Client: My target is large ribosomal subunit protein eL18 from Candidatus Micrarchaeota: MKHEKDNQLLRSLIGDLLKTEKPLWIKVAYELSKPRRKRIEVNLSKIDAFANDDETILVPGKVLGSGNVSKKVTVAAFSFSESAKQLISMAGGKAMTIESLRKTNPEGKGVTIIK

My starting design is a 79-residue minibinder: QKLSVSELIEISVKKIVKKGKKLEKKGMEEEYIERVMPAIFYLVIGELEDKGVNLKEIRSNDEKYKEIYNELLEEYKSQ

Predicted complex (target, then binder):
């Protein structure tokens, strides 16, 4: 079901991140492996408050579409609400998976983690 | 379909030690090596559940999870 599928996807992602053996991706795997009650959910308003235009943001968890985003940011996360994806795109930014970011930016240069 | 806490810890510590030695050889700082521990523990639980081991009490009970994780840390430090 949805939770079982998300757990399988999360486990696969964590395994892939650990295989990189790089500090940034190990830190992301660490944050993703926290107990359920400490798992990260970040609203767009927090991203908008802390991010700069054209910055690449990594959320080791879920991005929620609460609030507003006016900055053009690239956001990578484990998951997004549909409204979060739409709002990011409307501001000129890009929503992507953590795996996609890892493949295009394997060193993690310029990536800021927001929790 | 049942695994003792000490068996779960033994499996987890073996994998953590193996991974930690590999990262240490690459010159990675100990802070980052320590970050793999909760991730490996999470993966071990998932692998065992895939094989039919019942770990629901551990996975769904944050206090039990924390207790076992603390025991895991103690066993790792004794290596």
């Amino acid at each position: 079901m949805k939770h079982e599928k998300d757990n399988q996807l999360l486990r696969s992602l964590i395994g892939d991140l650990l295989k990189t053996e790089k500090p940034l991706w190990i830190k992301v795997a660490y944050e993703l492996s926290k107990p359920r009650r400490k798992r990260i959910e970040v609203n767009l308003s927090k991203i908008d408050a802390f991010a700069n235009d054209d910055e690449t943001i990594l959320v080791p968890g879920k991005v929620l579409g609460s609030g507003n985003v006016s900055k053009k940011v690239t956001v990578a996360a484990f998951s997004f609400s549909e409204s979060a994806k739409q709002l990011i795109s409307m501001a000129g930014g890009k929503a992507m998976t953590i795996e996609s970011l890892r493949k295009t930016n394997p060193e993690g240069k310029g990536v800021t983690i927001i929790k | 379909q049942k695994l003792s806490v000490s068996e779960l810890i033994e499996i987890s510590v073996k994998k953590i030690v193996k991974k930690g030695k590999k990262l240490e050889k690459k010159g990675m700082e100990e802070e980052y090596i320590e970050r793999v521990m909760p991730a490996i523990f999470y993966l071990v639980i998932g692998e065992l559940e895939d094989k039919g081991v019942n770990l629901k009490e551990i996975r769904s009970n944050d206090e039990k999870y924390k207790e076992i994780y603390n025991e895991l840390l103690e066993e790792y430090k004794s290596q």

How does it sit?

Consultant: Mainly on its second helix, where binder Val36, Ala39, Tyr42 and Leu43 cover target Leu10, Ile14, Leu18, Ile26 and Ala29. Around this hydrophobic patch, binder Asp50 pairs with target Arg11, binder Asp62 with target Arg37, and first-helix lysines with target Glu21. All structures and binding changes here are computed predictions, not observations. Residues are the binder's unless I call them the target's.

Client: True or false: Gly46 to Leu with Tyr65 to Phe changes binding very little.

Consultant: False; predicted binding deteriorates sharply. On the second helix, Gly46 only grazes target Arg11, whereas leucine reaches target Asn7, Leu10 and Arg11. Position 65, on the fourth helix, stays against target Pro35. Tyr42, Leu43 and Asp62 lose some packing, but the contacts don't clearly explain so large a drop. The starting design remains the running best.

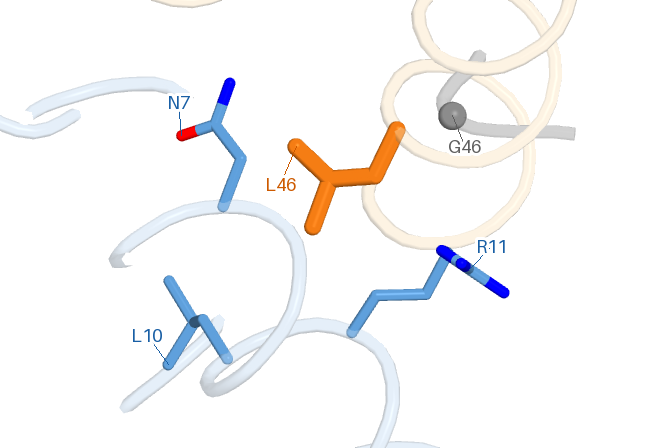
Gly46 to Leu beside target Asn7, Leu10 and Arg11, with the old side chain gray, the new one orange and target residues blue. These views use one predicted model apiece and draw its polar contacts as dashes; the text counts only contacts that most of the models share.

Client: Is the variant with Pro38 to His and Gly46 to Leu an improvement?

Consultant: Yes, a predicted improvement, and both substitutions carry forward. His38 keeps proline's contact with target Tyr30 and adds target Ser33, while Leu46 rests on target Arg11. Histidine offers a larger, polar ring, and removing proline may also suit the second helix, though neither substitution is tested alone.

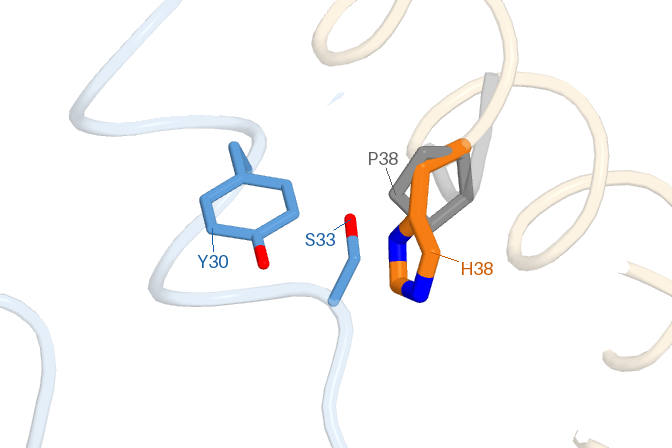
Pro38 to His, with target Tyr30 and Ser33.

Client: In which direction do Lys19 to Arg, Leu43 to Met and Leu46 to Glu push binding?

Consultant: Downward, in the prediction, so none is kept. First-helix position 19 makes no lasting contact either way. Met43 adds target Gly15 to leucine's partners, target Arg11 and Ile14. Glu46 lies against target Arg11 without forming a salt bridge, so it may give up hydrophobic packing for little return.

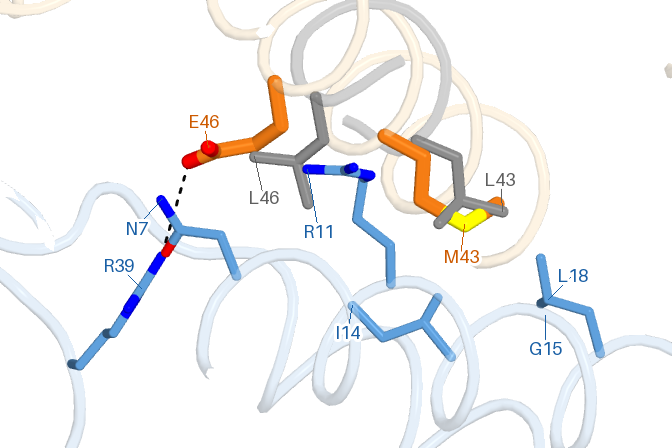
Leu43 to Met and Leu46 to Glu, near target Arg11, Ile14 and Gly15.

Client: Tell me whether Tyr32 to Leu with His38 to Asp leaves binding better or worse.

Consultant: Worse, as modelled, and the running best stands. Tyr32, on the second helix, hydrogen-bonds to the backbone of target Glu21; leucine still meets target Pro23 and Ile26 but has no hydroxyl for that bond. Asp38 keeps target Tyr30 and loses target Ser33. Either loss could matter.

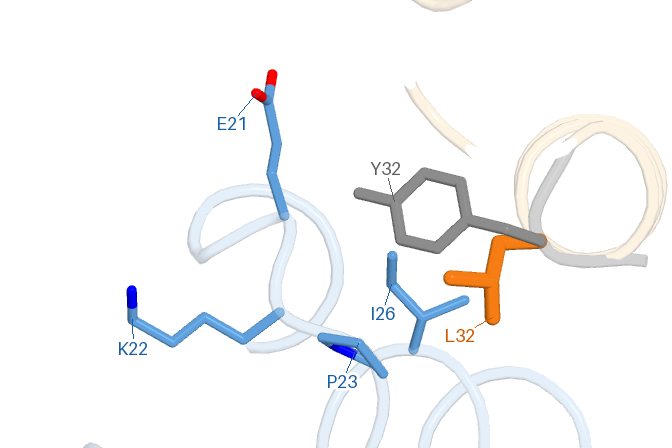
Tyr32 to Leu, with target Glu21, Pro23 and Ile26.

Client: How do Lys26 to Ile, Ala39 to Leu and Asn61 to Tyr affect recognition of the target?

Consultant: Predicted recognition suffers badly, so all are dropped. The variant has no reliable placement, leaving its contacts unknown. Beforehand, Lys26 has no stable partner, loop residue Asn61 brushes target Arg37, and Ala39 nestles against target Leu18 and Ala29. Leucine may be too bulky there.

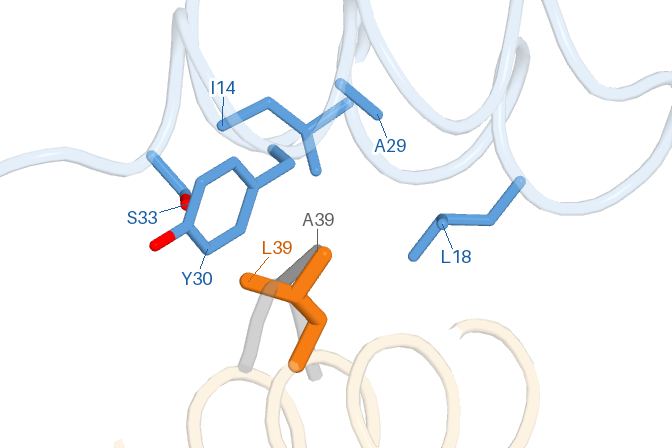
Ala39 to Leu, with target Leu18, Ala29 and Tyr30.

Client: How does binding shift, if at all, with Tyr42 to Met, Arg59 to Leu and Lys77 to Arg?

Consultant: It is predicted to shift upward, making this the running best. Tyr42 packs against target Leu10, Ile14, Ser33 and Lys34 and makes hydrogen bonds; Met42 gives those bonds up and lies on target Ser33 and Pro35. Meanwhile, His38 gains a hydrogen bond to target Ser33, and Glu49 to target Asn7. Perhaps flexible methionine lets the helix settle. Position 59 loses only glancing contacts and 77 has none, though either could contribute.

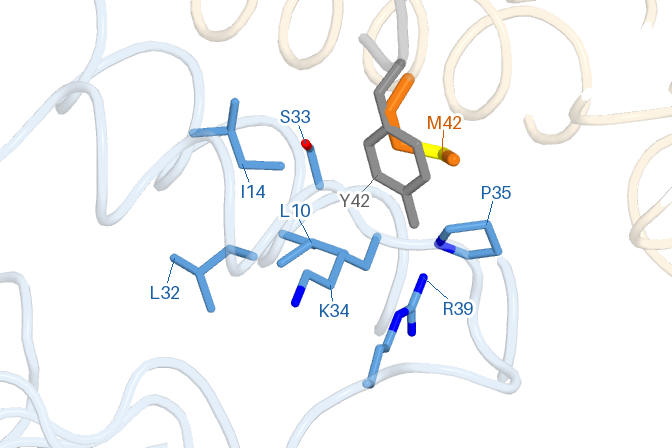
Tyr42 to Met, with target Ile14, Ser33, Lys34 and Pro35.

Client: True or false: Tyr32 to Met, Val36 to Leu and Asp50 to Arg change binding very little.

Consultant: False; computed binding deteriorates, and none is retained. Leu36 adds target Leu18, but Met32 loses the bond to target Glu21 and the packing on target Ile26. Asp50 hydrogen-bonds to target Asn7 and pairs with target Arg11; arginine forfeits both and puts positive charge beside positive charge, which probably hurts.

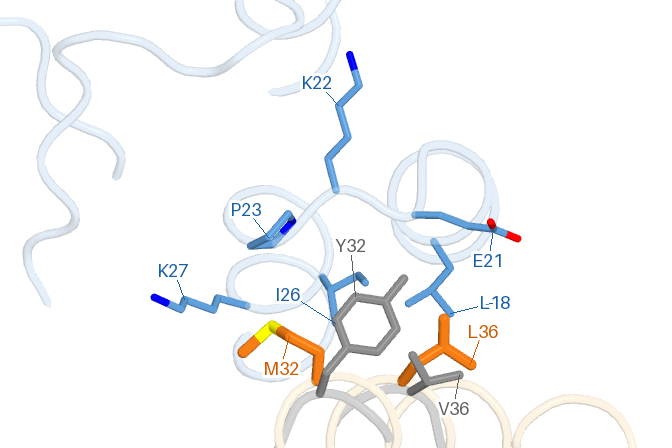
Tyr32 to Met and Val36 to Leu, with target Leu18, Glu21, Pro23 and Ile26.

Client: Do Glu47 to Leu, Glu49 to Arg and Asp50 to Leu improve on the running best?

Consultant: No, they are a large predicted step backward, with no dependable bound arrangement. In the running best, which stays, Glu47 leans on target Arg11, while Glu49 and Asp50 form salt bridges with target Arg36 and Arg11 respectively. Stripping these acids from the second helix plausibly spoils its match to a positive surface.

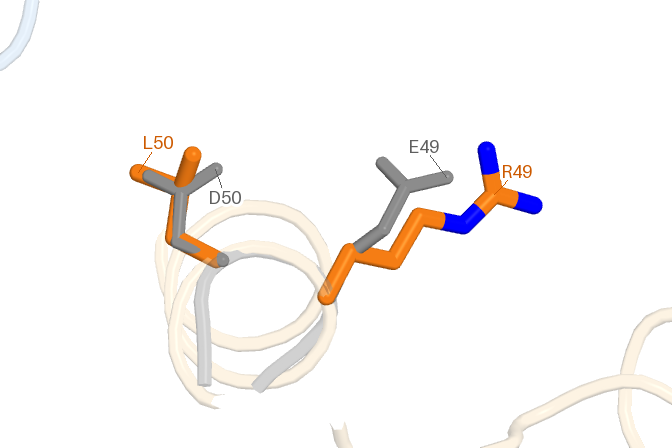
Asp50 to Leu and Glu49 to Arg, with the old binder laid onto the new pose and no target residue close enough to draw.

Client: Which way do Val36 to Ala and Asp50 to Glu push binding?

Consultant: Downward, by the prediction, so neither stays. Val36 presses on target Ile26, which the smaller alanine scarcely reaches, and Tyr32 also loses its hold on target Glu21 and Ile26. Glu50 keeps the salt bridge with target Arg11 but not the bond to target Asn7. Looser hydrophobic packing is a possible cause.

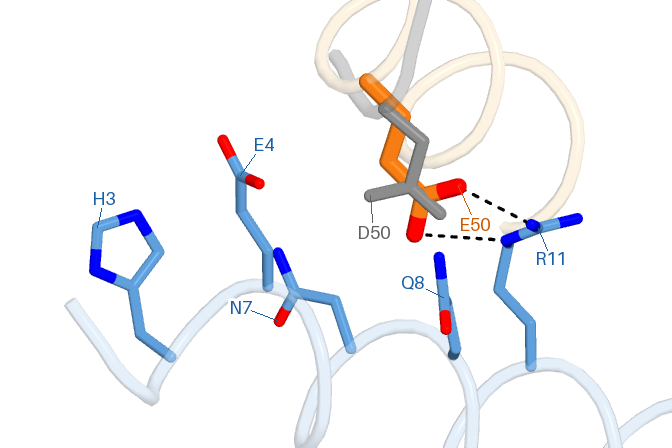
Asp50 to Glu, with target Asn7, Gln8 and Arg11.

Client: Does Asp50 to Glu with Ser60 to Asn leave binding better or worse?

Consultant: Neither; predicted binding looks about equal, and the running best is unchanged. Glu50 still pairs with target Arg11, and its hydrogen bond moves from target Asn7 to target Gln8. Third-helix position 60 loses its backbone bond to target Arg37. Either acid seems acceptable at 50, which points toward Ala36 as the previous variant's problem.

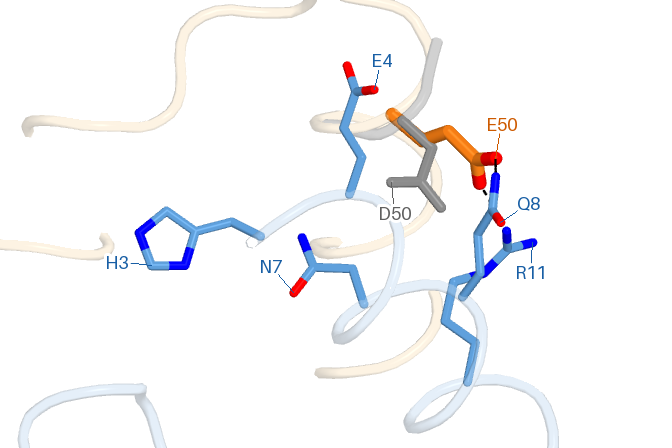
Asp50 to Glu, near target Glu4, Asn7, Gln8 and Arg11.

Client: Help me understand the effect of Tyr32 to Leu, Val36 to Trp and Ala39 to Tyr on recognition.

Consultant: Modelled recognition suffers greatly, and the variant is discarded. Its position on the target is too uncertain to read contacts from. The original residues fit against target Leu18, Pro23, Ile26 and Ala29. Large rings on successive helical turns probably overfill that space, while Leu32 again removes the hydroxyl.

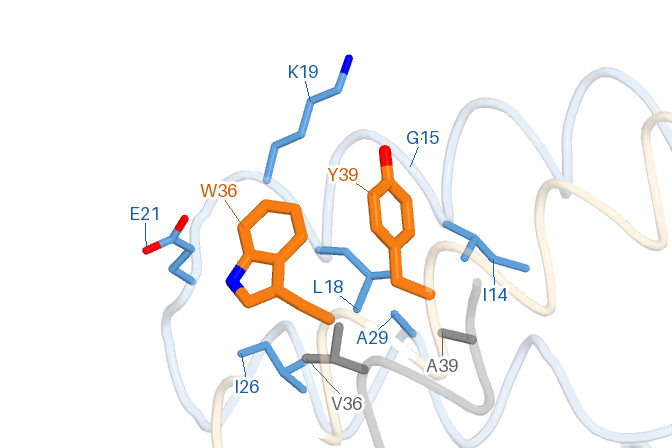
Ala39 to Tyr and Val36 to Trp, with target Leu18, Ile26 and Ala29.

Client: Can you tell me how binding shifts with Leu55 to Met, Ser60 to Asn and Lys66 to Gln?

Consultant: It shifts upward in the prediction, and all three carry forward. Loop position 55 and fourth-helix position 66 have no persistent target contact before or after, and Asn60 makes the same backbone hydrogen bond to target Arg37 as serine. The contacts don't explain this gain.

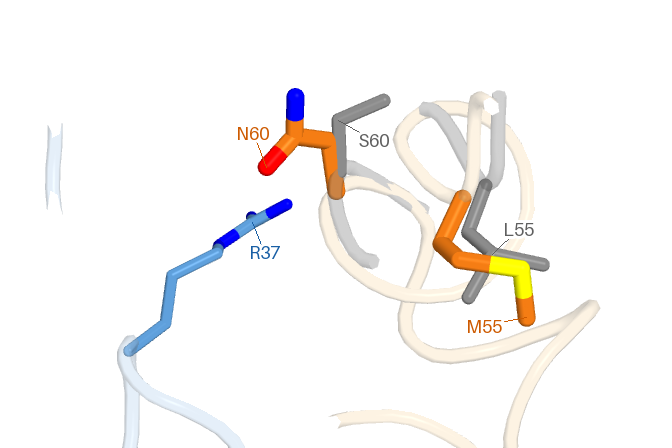
Ser60 to Asn and Leu55 to Met, with target Arg37.

Client: True or false: Leu43 to Phe with Tyr65 to Phe changes binding very little.

Consultant: False; predicted binding improves, giving a new running best. Phe43 keeps target Arg11 and trades target Ile14 for target Gly15, whose lack of a side chain may leave room for a ring. Phe65 stays on target Pro35. Ile40 now reaches target Leu18, although Glu49 loses its salt bridge. Phe65 also appears in the poorly faring first variant, so context seems to matter.

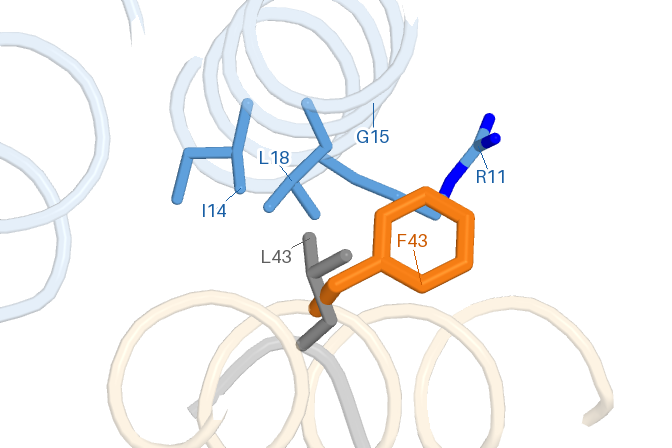
Leu43 to Phe, with target Arg11, Ile14, Gly15 and Leu18.

Client: Is Ala39 to Leu with Asp62 to Ala an improvement?

Consultant: No, it's a big step backward in computed binding, and is set aside. Leu39 adds target Tyr30, but His38 parts from target Ser33 and Ile40 from target Leu18, suggesting that the bulk props the helix away. On the fourth helix, Asp62 hydrogen-bonds to the backbone of target Arg36 and Arg37; alanine loses that grip and merely skims target Pro35. Either substitution could be responsible.

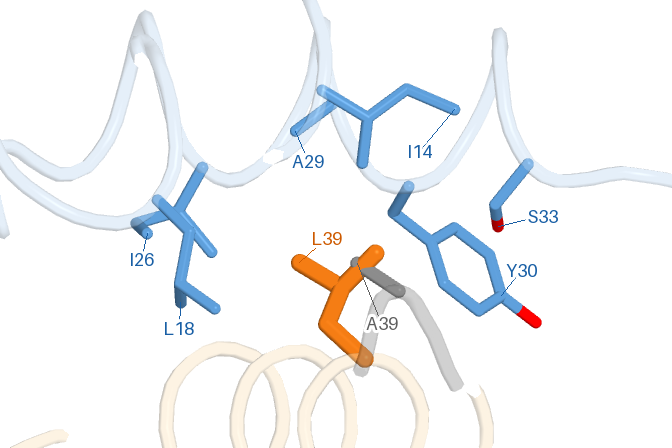
Ala39 to Leu, near target Leu18, Ala29, Tyr30 and Ser33.

Client: In which direction do Tyr32 to Phe, His38 to Arg and Phe65 to Tyr push binding?

Consultant: Downward, as predicted, so the running best holds. Phe32 preserves the ring packing but loses the bond to target Glu21. Arg38 keeps target Tyr30 while losing histidine's packing and hydrogen bond with target Ser33. Tyr65 gains a bond to that serine's backbone, apparently without making up the difference.

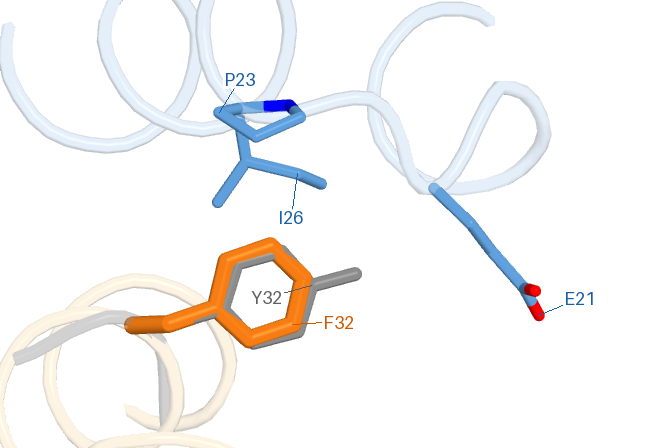
Tyr32 to Phe, with target Glu21, Pro23 and Ile26.

Client: Tell me whether Lys2 to Asn, Tyr32 to Asp and Arg35 to Gln leave binding better or worse.

Consultant: Worse, in the model, so none is adopted. Position 2 stays out of the interface. Gln35 keeps target Tyr30 and removes a like charge near target Lys27, but also the packing against it. Asp32 hardly reaches target Pro23 and Ile26 and loses the backbone bond; a short, charged side chain probably suits that nonpolar spot poorly.

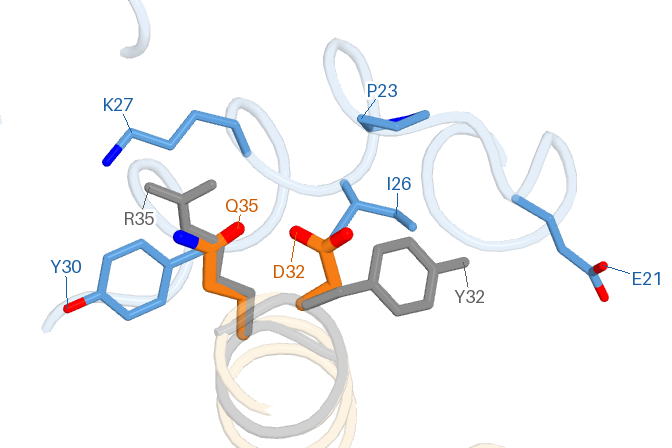
Arg35 to Gln and Tyr32 to Asp, with target Pro23, Ile26, Lys27 and Tyr30.

Client: I wonder what Tyr32 to Val, Arg35 to Leu and Met42 to Gln do to recognition.

Consultant: Predicted recognition suffers severely, and the variant is dropped. Val32 retains only target Pro23, while Leu35 adds target Ile26. Gln42 leaves methionine's partner, target Ile14, and hydrogen-bonds to target Ser33 and the backbone of target Tyr30. The whole binder shifts, separating His38 from target Ser33 and Ala39 from target Leu18. The new polar bonds seem a poor exchange for the old fit.

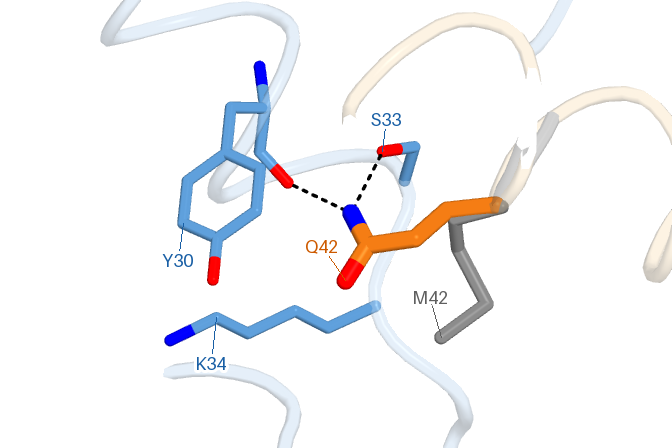
Met42 to Gln, with target Tyr30, Ser33 and Lys34 and the old binder laid onto the new pose.

Client: Which design is best overall?

Consultant: The one that adds Phe43 and Phe65: QKLSVSELIEISVKKIVKKGKKLEKKGMEEEYIERVMHAIFMFVILELEDKGVNMKEILNNDEKFQEIYNELLEEYRSQ

It also carries His38, Met42, Leu46, Met55, Leu59, Asn60, Gln66 and Arg77. It is predicted to bind far better than the start, with a confidently modelled interface.

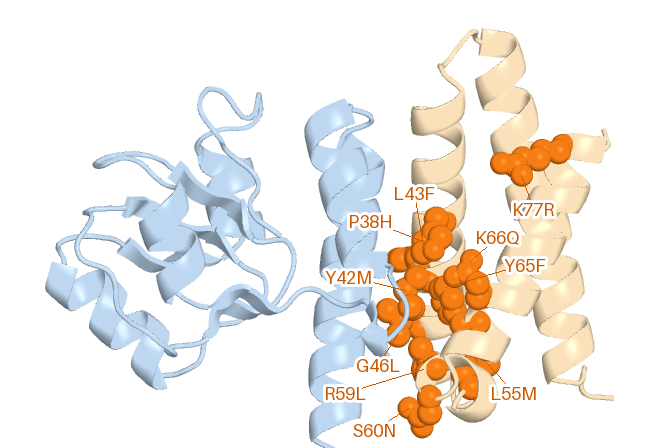
The final complex, with the target pale blue, the binder pale orange and side chains that differ from the start as orange spheres.

Client: What does this target want from a binder?

Consultant: The predictions favor a helix with a closely fitted hydrophobic middle: Val36 on target Ile26, small Ala39 and Ile40 on target Leu18, flexible Met42 on target Ile14, aromatic Phe43 over target Gly15, and Leu46 by target Leu10.

Around that, they favor rings that both pack and hydrogen-bond: Tyr32 by target Glu21 and Pro23, and His38 by target Tyr30 and Ser33. Acids suit positions 49 and 50, facing target Asn7, Gln8 and Arg11, while Asp62 and Phe65 hold the target's stretch from Pro35 to Arg37.

They disfavor bulk at 39, alanine at 36, replacing Tyr32 or His38, and removing or reversing those negative charges. Because the substitutions come in groups, each preference remains an inference.